Reshaping a nanobody for a YlxR protein

The target is a YlxR domain-containing protein from Bacillota: MKVRKMPLRKCIGCMESKPKKELIRIVRSKDGEMKLDVTGKSAGRGAYICNDMDCFKKMHKKKGLNKAFQQEVDEAIYKQLQEELIKNGE

The starting nanobody, numbered sequentially like the target: QVKLEESGGGLVQAGRSLRLSCAASEHLDSFYSIGWFRQAPGKERESVAVIFWRGGSISYADSVKGRFTISRDNAKKTLYLQMNSLKPEDTAVYYCAAVPRGGYFKASWGQGTQVTVSS

Here is the predicted structure of the unmutated complex.
């Protein structure tokens, strides 16, 4: 019996590959704006992170969103996304 | 366009207090978040204290907990930062920043106010 292989994505915090469904997608619009993409269906470039504050902190320290999206990302946006991740876990 | 204007910065001796104000062009409840950030010479900008609209939660940087207090007056469209027990390490340009409510997050920034803490 073949095990169906789930799509994998790399967490930009811990850099481990995990099933996409276990990760939170952060999406960037064409105008460089961002949000958490809870549906997974928002148009735009995506980056993935564990639903884990330690991963967010690691990603933040190394400017993971700046690297993933090849743009400057304001500290206010990092802070807002962090709060969204906290609320998502509640 | 959201406009933010900081005031209240200055030169102060260590151990003393300052209060910063940020006047916003919009009602503060029109933001996902609004808060204070700072940038010391040669360092990256960092968050200091942020109020989030949903749940009313407040986040403080570890370095300022117990010394700084963020508050707001919605009627005056004004955000405050009370800075007590100031240290030379608190020397920085302090910025007000807001994330307006909408589909995607984007930030609006004030021009900054200088705080200099002498020993």
């Amino acid at each position: 019996m073949k095990v169906r292989k789930m799509p994998l994505r790399k967490c930009i915090g811990c850099m481990e590959s995990k099933p996409k469904k276990e990760l939170i997608r952060i999406v960037r619009s064409k105008d460089g704006e961002m949000k958490l993409d809870v549906t997974g269906k928002s148009a735009g470039r995506g980056a993935y992170i564990c639903n884990d504050m330690d991963c967010f902190k690691k990603m933040h320290k190394k400017k993971g969103l700046n690297k993933a999206f090849q743009q400057e990302v304001d500290e206010a946006i990092y802070k807002q996304l962090q709060e969204e991740l906290i609320k998502n876990g509640e | 366009q959201v406009k933010l204007e900081e005031s209240g910065g200055g030169l102060v001796q260590a151990g003393r207090s300052l209060r910063l104000s940020c006047a916003a062009s919009e009602h503060l409840d029109s933001f996902y978040s609004i808060g204070w950030f700072r940038q010391a010479p040669g360092k990256e900008r960092e968050s200091v204290a942020v109020i989030f609209w949903r749940g009313g939660s407040i986040s403080y940087a570890d370095s300022v907990k117990g010394r700084f207090t963020i508050s707001r007056d919605n009627a005056k469209k004004t955000l405050y930062l009370q800075m007590n027990s100031l240290k030379p390490e608190d020397t920085a340009v302090y910025y007000c920043a807001a994330v307006p409510r909408g589909g995607y997050f984007k930030a609006s920034w004030g021009q900054g106010t200088q705080v200099t803490v002498s020993s």

All structures and binding outcomes here are model predictions, and experiments might show something different.

Problem: In the first round, which way does predicted binding move with the nanobody swaps S33N/S57R/K106N?

Solution: Sharply downward from the starting design, our first reference. S33 in CDR1 and S57 in CDR2 hydrogen-bond to target Q80 and E83, while K106 in CDR3 lies against target E33. The variant cannot be placed confidently, leaving the responsible swap unclear.

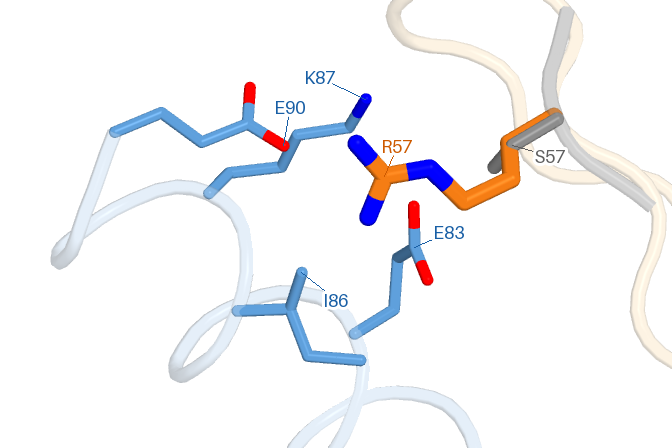
S57->R overlaid on the reference pose near target E83, I86, K87 and E90, with the old side chain gray, the new orange and the target blue. These views use one predicted model apiece and draw its polar contacts as dashes; only those that persist from model to model count as bonds in the text.

Problem: Does F52->D/S57->R improve or worsen modelled binding?

Solution: It worsens it greatly, and no reliable pose emerges. In the reference, the CDR2 ring of F52 rests on target K79, Q80 and E83. Aspartate may fit poorly because it brings negative charge near that glutamate.

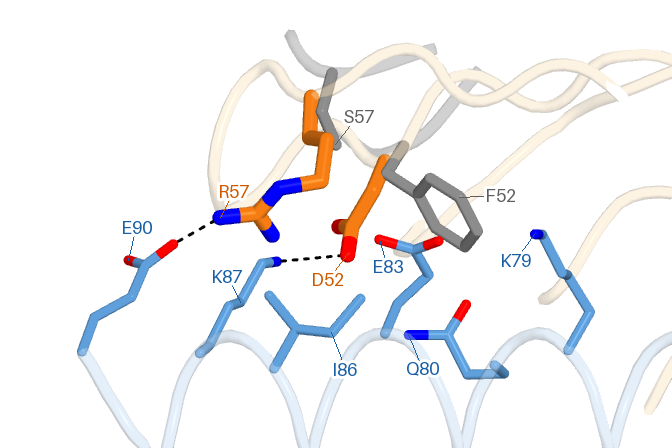
F52->D/S57->R with target K79, Q80, E83, I86, K87 and E90.

Problem: Would F105->K/K106->I be preferred over the reference?

Solution: No, the reference is predicted to bind far better. F105 in CDR3 makes a backbone hydrogen bond with target M34 and nestles among M34, K35, I77, Q80, L81 and E84. The variant's placement is uncertain, but burying lysine in this partly greasy pocket is plausibly costly.

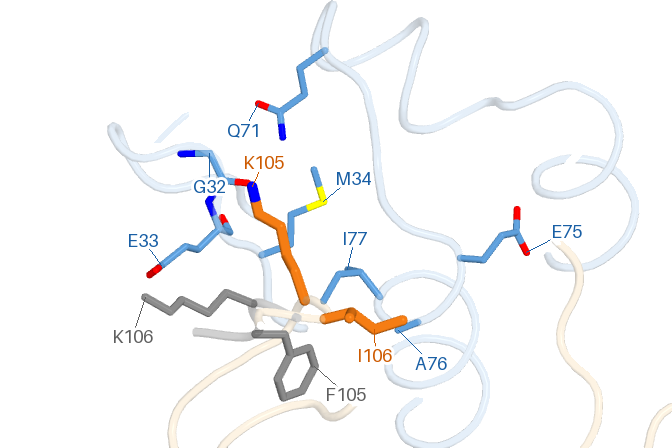
F105->K/K106->I on the reference pose, around target E33, M34 and I77.

Problem: Is Y104->W/F105->L a stronger binder than the reference?

Solution: Yes, it is predicted to be stronger and becomes the reference. Y104 in CDR3 covers target strand residues V27, S29, E33, M34 and K35. Tryptophan keeps these and adds R28, but gives up a hydrogen bond to the target's A43 backbone. L105 retains the backbone bond to target M34 while losing contact with I77 and E84. The broader ring may outweigh these losses, though neither swap is tested alone.

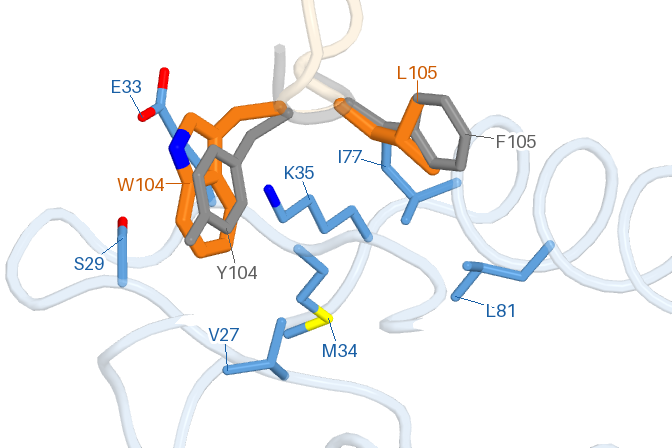
Y104->W/F105->L among target V27, S29, E33, M34, K35, I77 and L81.

Problem: Is F52->S/S57->G expected to strengthen, weaken or preserve binding?

Solution: It roughly preserves it, by this estimate, so the reference stays. S52 keeps only target E83 of the ring's partners, and G57 loses the hydrogen bond to it. Gains elsewhere may compensate: nanobody F37 and V50 settle against target K79, and R54 against target E84.

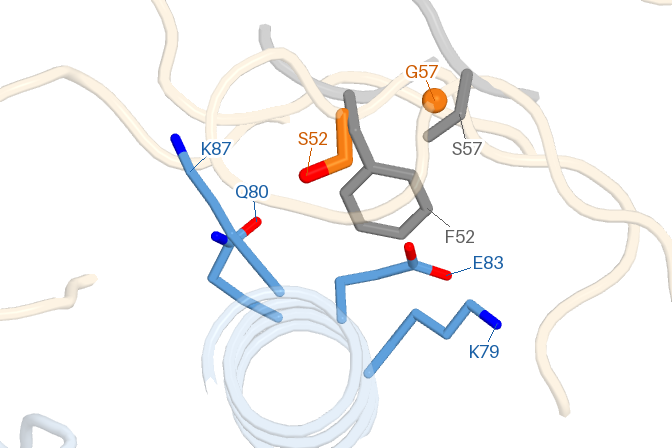
F52->S/S57->G beside target K79, Q80, E83 and K87.

Problem: Which way does predicted binding go with Y32->R/S59->P/K106->D?

Solution: Steeply downward. In CDR1, Y32 only grazes target Q80, whereas R32 presses against it and forms a salt bridge with target E84. However, CDR2 loses its hydrogen bonds from S59 to target K79 and from S57 to target E83. D106 also no longer brushes target E33, a like charge. These losses may outweigh the new bridge.

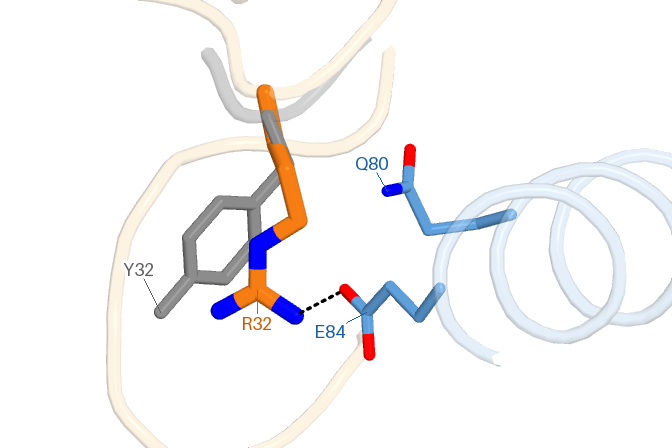
Y32->R with target Q80 and E84.

Problem: Does V99->E/L105->Q help or hurt modelled binding?

Solution: It hurts badly, leaving no dependable pose. V99 in CDR3 sits on target helix residues A76 and Q80, and L105 reaches target M34 and L81. Both swaps put polar groups where hydrocarbon seems to fit.

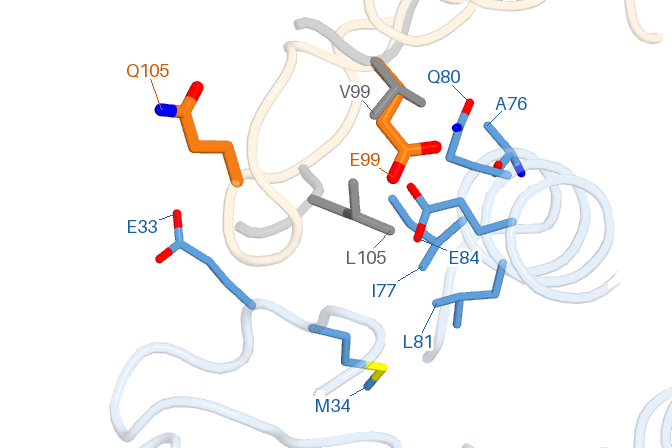
V99->E/L105->Q on the reference pose, near target M34, A76, Q80 and L81.

Problem: Would V99->I/L105->P be favored for engaging the target?

Solution: No, predictions strongly favor the reference, and the variant finds no convincing position. Isoleucine is a modest enlargement of V99. Proline is the likelier problem, since it lacks a backbone NH and could disrupt the pairing between position 105 and target M34.

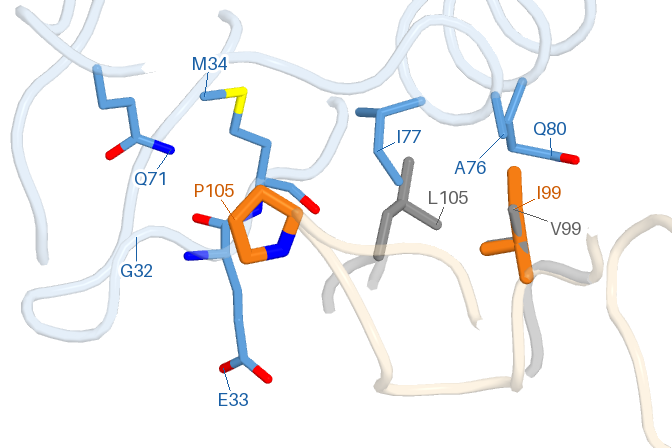
V99->I/L105->P on the reference pose, near target M34, A76, I77 and Q80.

Problem: Does W104->Y/K106->L make a stronger binder?

Solution: No, it is predicted to be far weaker, with its placement unresolved. K106 only skims target E33 and I77, while W104 spreads across the target's strands. Tyrosine covered that surface alongside F105, so it may suit L105 less well, though L106 could also be responsible.

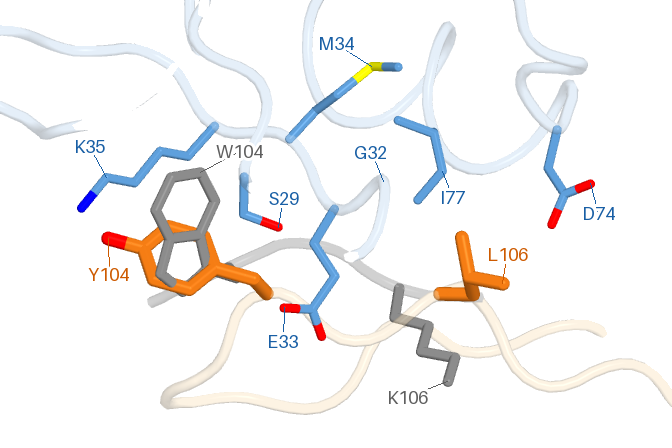
W104->Y/K106->L on the reference pose, near target S29, E33, K35 and I77.

Problem: What is the best estimate for G103->L/L105->F: stronger, weaker or preserved binding?

Solution: Preserved, by this estimate, and the reference stays. Position 103 in CDR3 only brushes target K35 with either residue. F105 keeps leucine's contacts and adds target E84, suggesting that the pocket accepts either hydrophobic side chain.

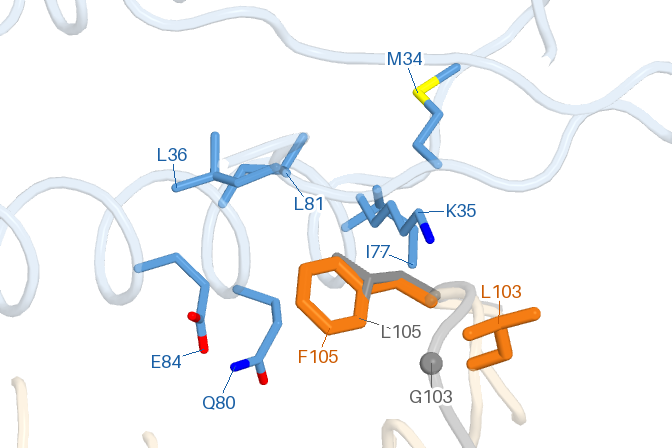
G103->L/L105->F beside target M34, K35, Q80, L81 and E84.

Problem: In which direction does R54->T/W104->Y move predicted binding?

Solution: Far downward. Position 54 in CDR2 trades a faint contact with target K87 for one with Q80. Y104 leaves the strand surface that tryptophan covered and merely skims target D31, G32 and E33. Losing that anchor is the likelier cause.

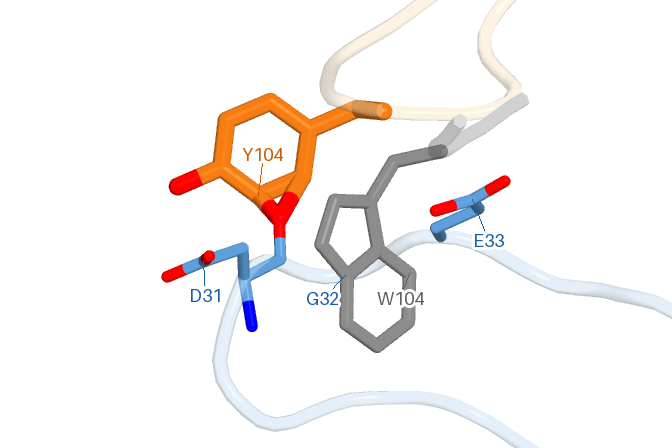
W104->Y near target D31, G32 and E33, with the reference laid onto the new pose.

Problem: Does Y32->F/W104->L/A107->L improve or worsen modelled binding?

Solution: It worsens it severely, and the model cannot settle on a complex. L104 lacks tryptophan's broad face, and L107 may crowd target D74 and I77, where the small CDR3 alanine sits. F32 removes a hydroxyl at the interface's edge. The effects cannot be separated.

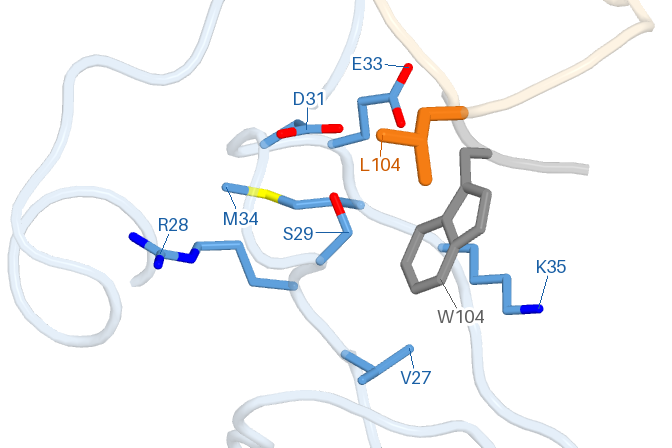
W104->L on the reference pose, near target V27, R28, S29, E33, M34 and K35.

Problem: Would Y32->F/A97->L be preferred over the reference?

Solution: No, the reference is expected to bind much better, and the variant has no trustworthy pose. Y32 and A97, at the base of CDR3, only graze target Q80 and A76 respectively. These contacts do not explain so large a drop.

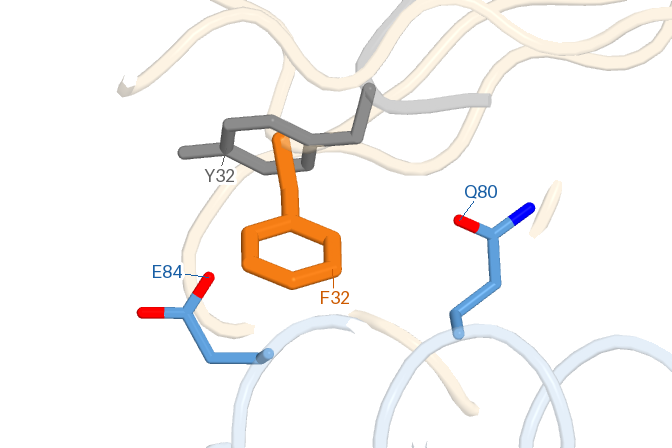
Y32->F beside target Q80 and E84.

Problem: Is Y32->R/W104->Y a stronger binder than the reference?

Solution: No, it is computed to be much weaker. The pose shifts, and R32 gains salt bridges with target E33 and E84 plus a hydrogen bond to the M34 backbone. Meanwhile Y104 only brushes target G32, and L105 loses its own backbone bond to M34. The new charge pairs apparently cannot replace this CDR3 grip.

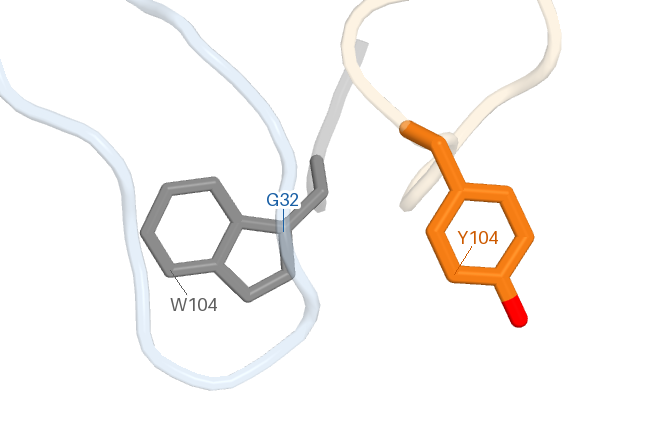
W104->Y near target G32, with the reference laid onto the new pose.

Problem: Is Y32->F/F52->D expected to strengthen, weaken or preserve binding?

Solution: It weakens it greatly, by this estimate, and placement is unreliable. Aspartate again replaces the ring beside target E83. Since a variant with S52 held up, charge seems a likelier problem than size, but F32 has also appeared only in poorly scoring variants.

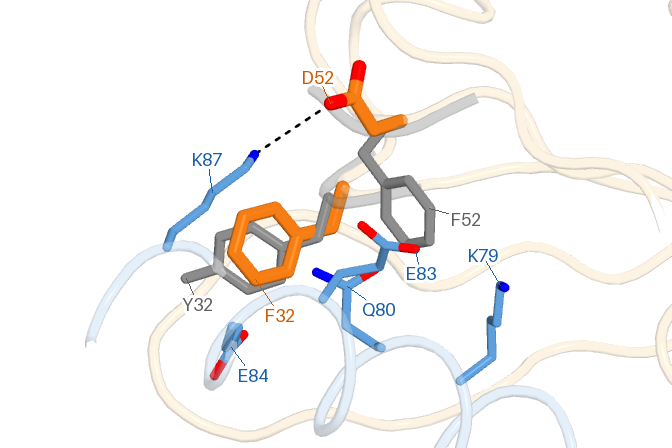
Y32->F/F52->D with target K79, Q80, E83, E84 and K87.

Problem: Which way does predicted binding move with F52->N/L105->R?

Solution: Sharply downward, with no credible pose. N52 gives up the ring lying on the target helix, and R105 brings charge to the pocket by target M34 and L81. The result echoes the lysine and glutamine variants at 105, although N52 may contribute.

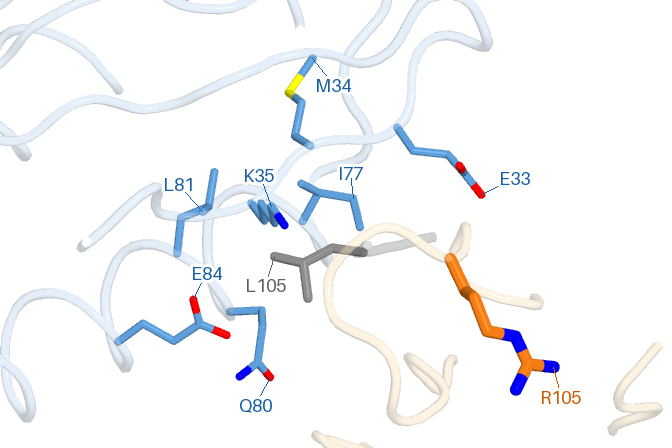
L105->R on the reference pose, near target M34, I77, Q80 and L81.

Problem: Does S57->T/S59->L improve or worsen modelled binding?

Solution: It worsens it. Both CDR2 serines lose their hydrogen bonds, to target E83 and K79 respectively. T57 keeps a hydroxyl but only skims target E83 and K87, while L59 makes no lasting contact. Those losses probably outweigh a new contact between V99 and target I77.

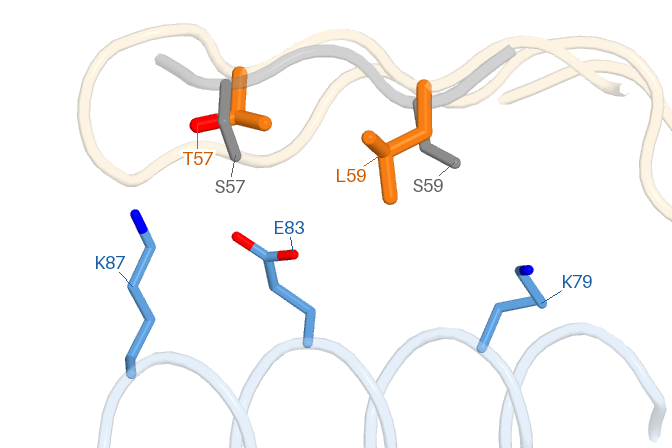
S57->T/S59->L beside target K79, E83 and K87.

Problem: Would G103->P/A107->P be favored for engaging the target?

Solution: Yes, it is predicted to bind better and becomes the reference. P103 still only grazes target K35. P107 keeps alanine's contacts with target D74 and I77 and adds A76, which V99 lets go. With so little change in contacts, the prolines may help by stiffening CDR3 in a suitable shape.

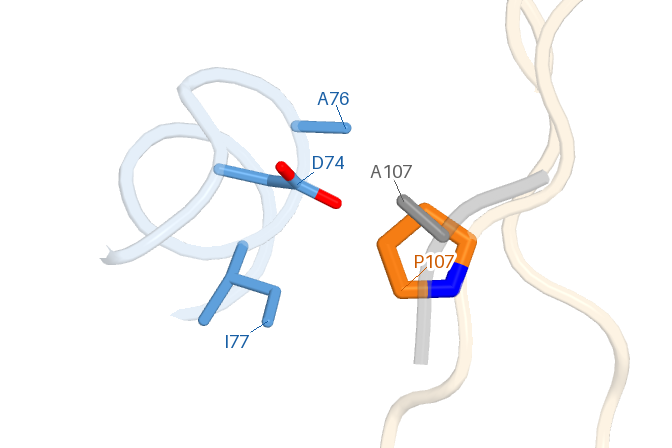
A107->P against target D74, A76 and I77.

Problem: Is G55->S/S57->R/P100->N a stronger binder than the reference?

Solution: Yes, it is predicted to be stronger and is carried forward. In CDR2, G55 only brushed target K87, but S55 hydrogen-bonds to target E83. R57 replaces serine's hydrogen bond with salt bridges to target E83 and E90. Position 100 in CDR3 has no lasting target contact either way. Complementing the acidic patch plausibly helps, so the early losses with R57 may reflect its companion swaps or the different background.

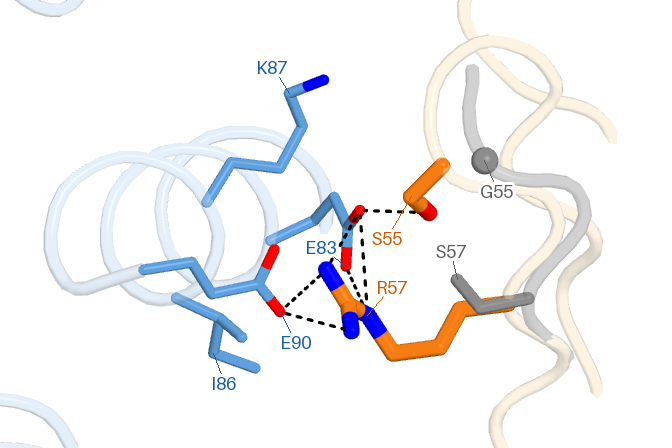
G55->S/S57->R with target E83, I86, K87 and E90.

The best design overall carries G55->S/S57->R/P100->N/G103->P/Y104->W/F105->L/A107->P. It has a confidently modelled interface and is predicted to bind far better than the start.

Its sequence is: QVKLEESGGGLVQAGRSLRLSCAASEHLDSFYSIGWFRQAPGKERESVAVIFWRSGRISYADSVKGRFTISRDNAKKTLYLQMNSLKPEDTAVYYCAAVNRGPWLKPSWGQGTQVTVSS

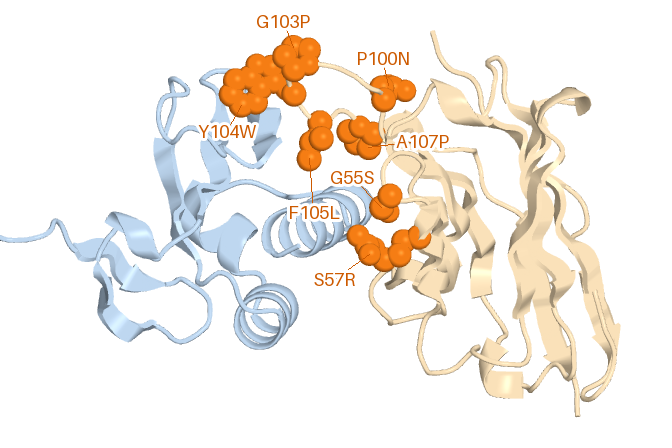
The final complex, with the target pale blue, the nanobody pale orange and the changed side chains as orange spheres.

The predictions favor a CDR3 anchor built from tryptophan at 104, spread over the target's strands, and leucine or phenylalanine at 105, paired with the backbone of target M34. Compact V99 and P107 cover the nearby target helix, P103 may steady the loop, and K106 pairs with target E33.

Along that helix, the favored design mixes rings with polar groups. Nanobody S33 and S59 hydrogen-bond to target Q80 and K79, F52 lies over those residues, and S55 and R57 engage the acidic patch at target E83 and E90. Framework residues F37, E44 and W109, never varied here, contact target E75, K63 and D74 respectively.

Because the swaps came in groups, the warnings are tentative. The predictions disfavor polar, charged or proline residues at 105, smaller side chains at 104 beside L105, aspartate at 52 and loss of the serine at 59. They also discourage trading the CDR3 anchor for salt bridges at the edge of the interface.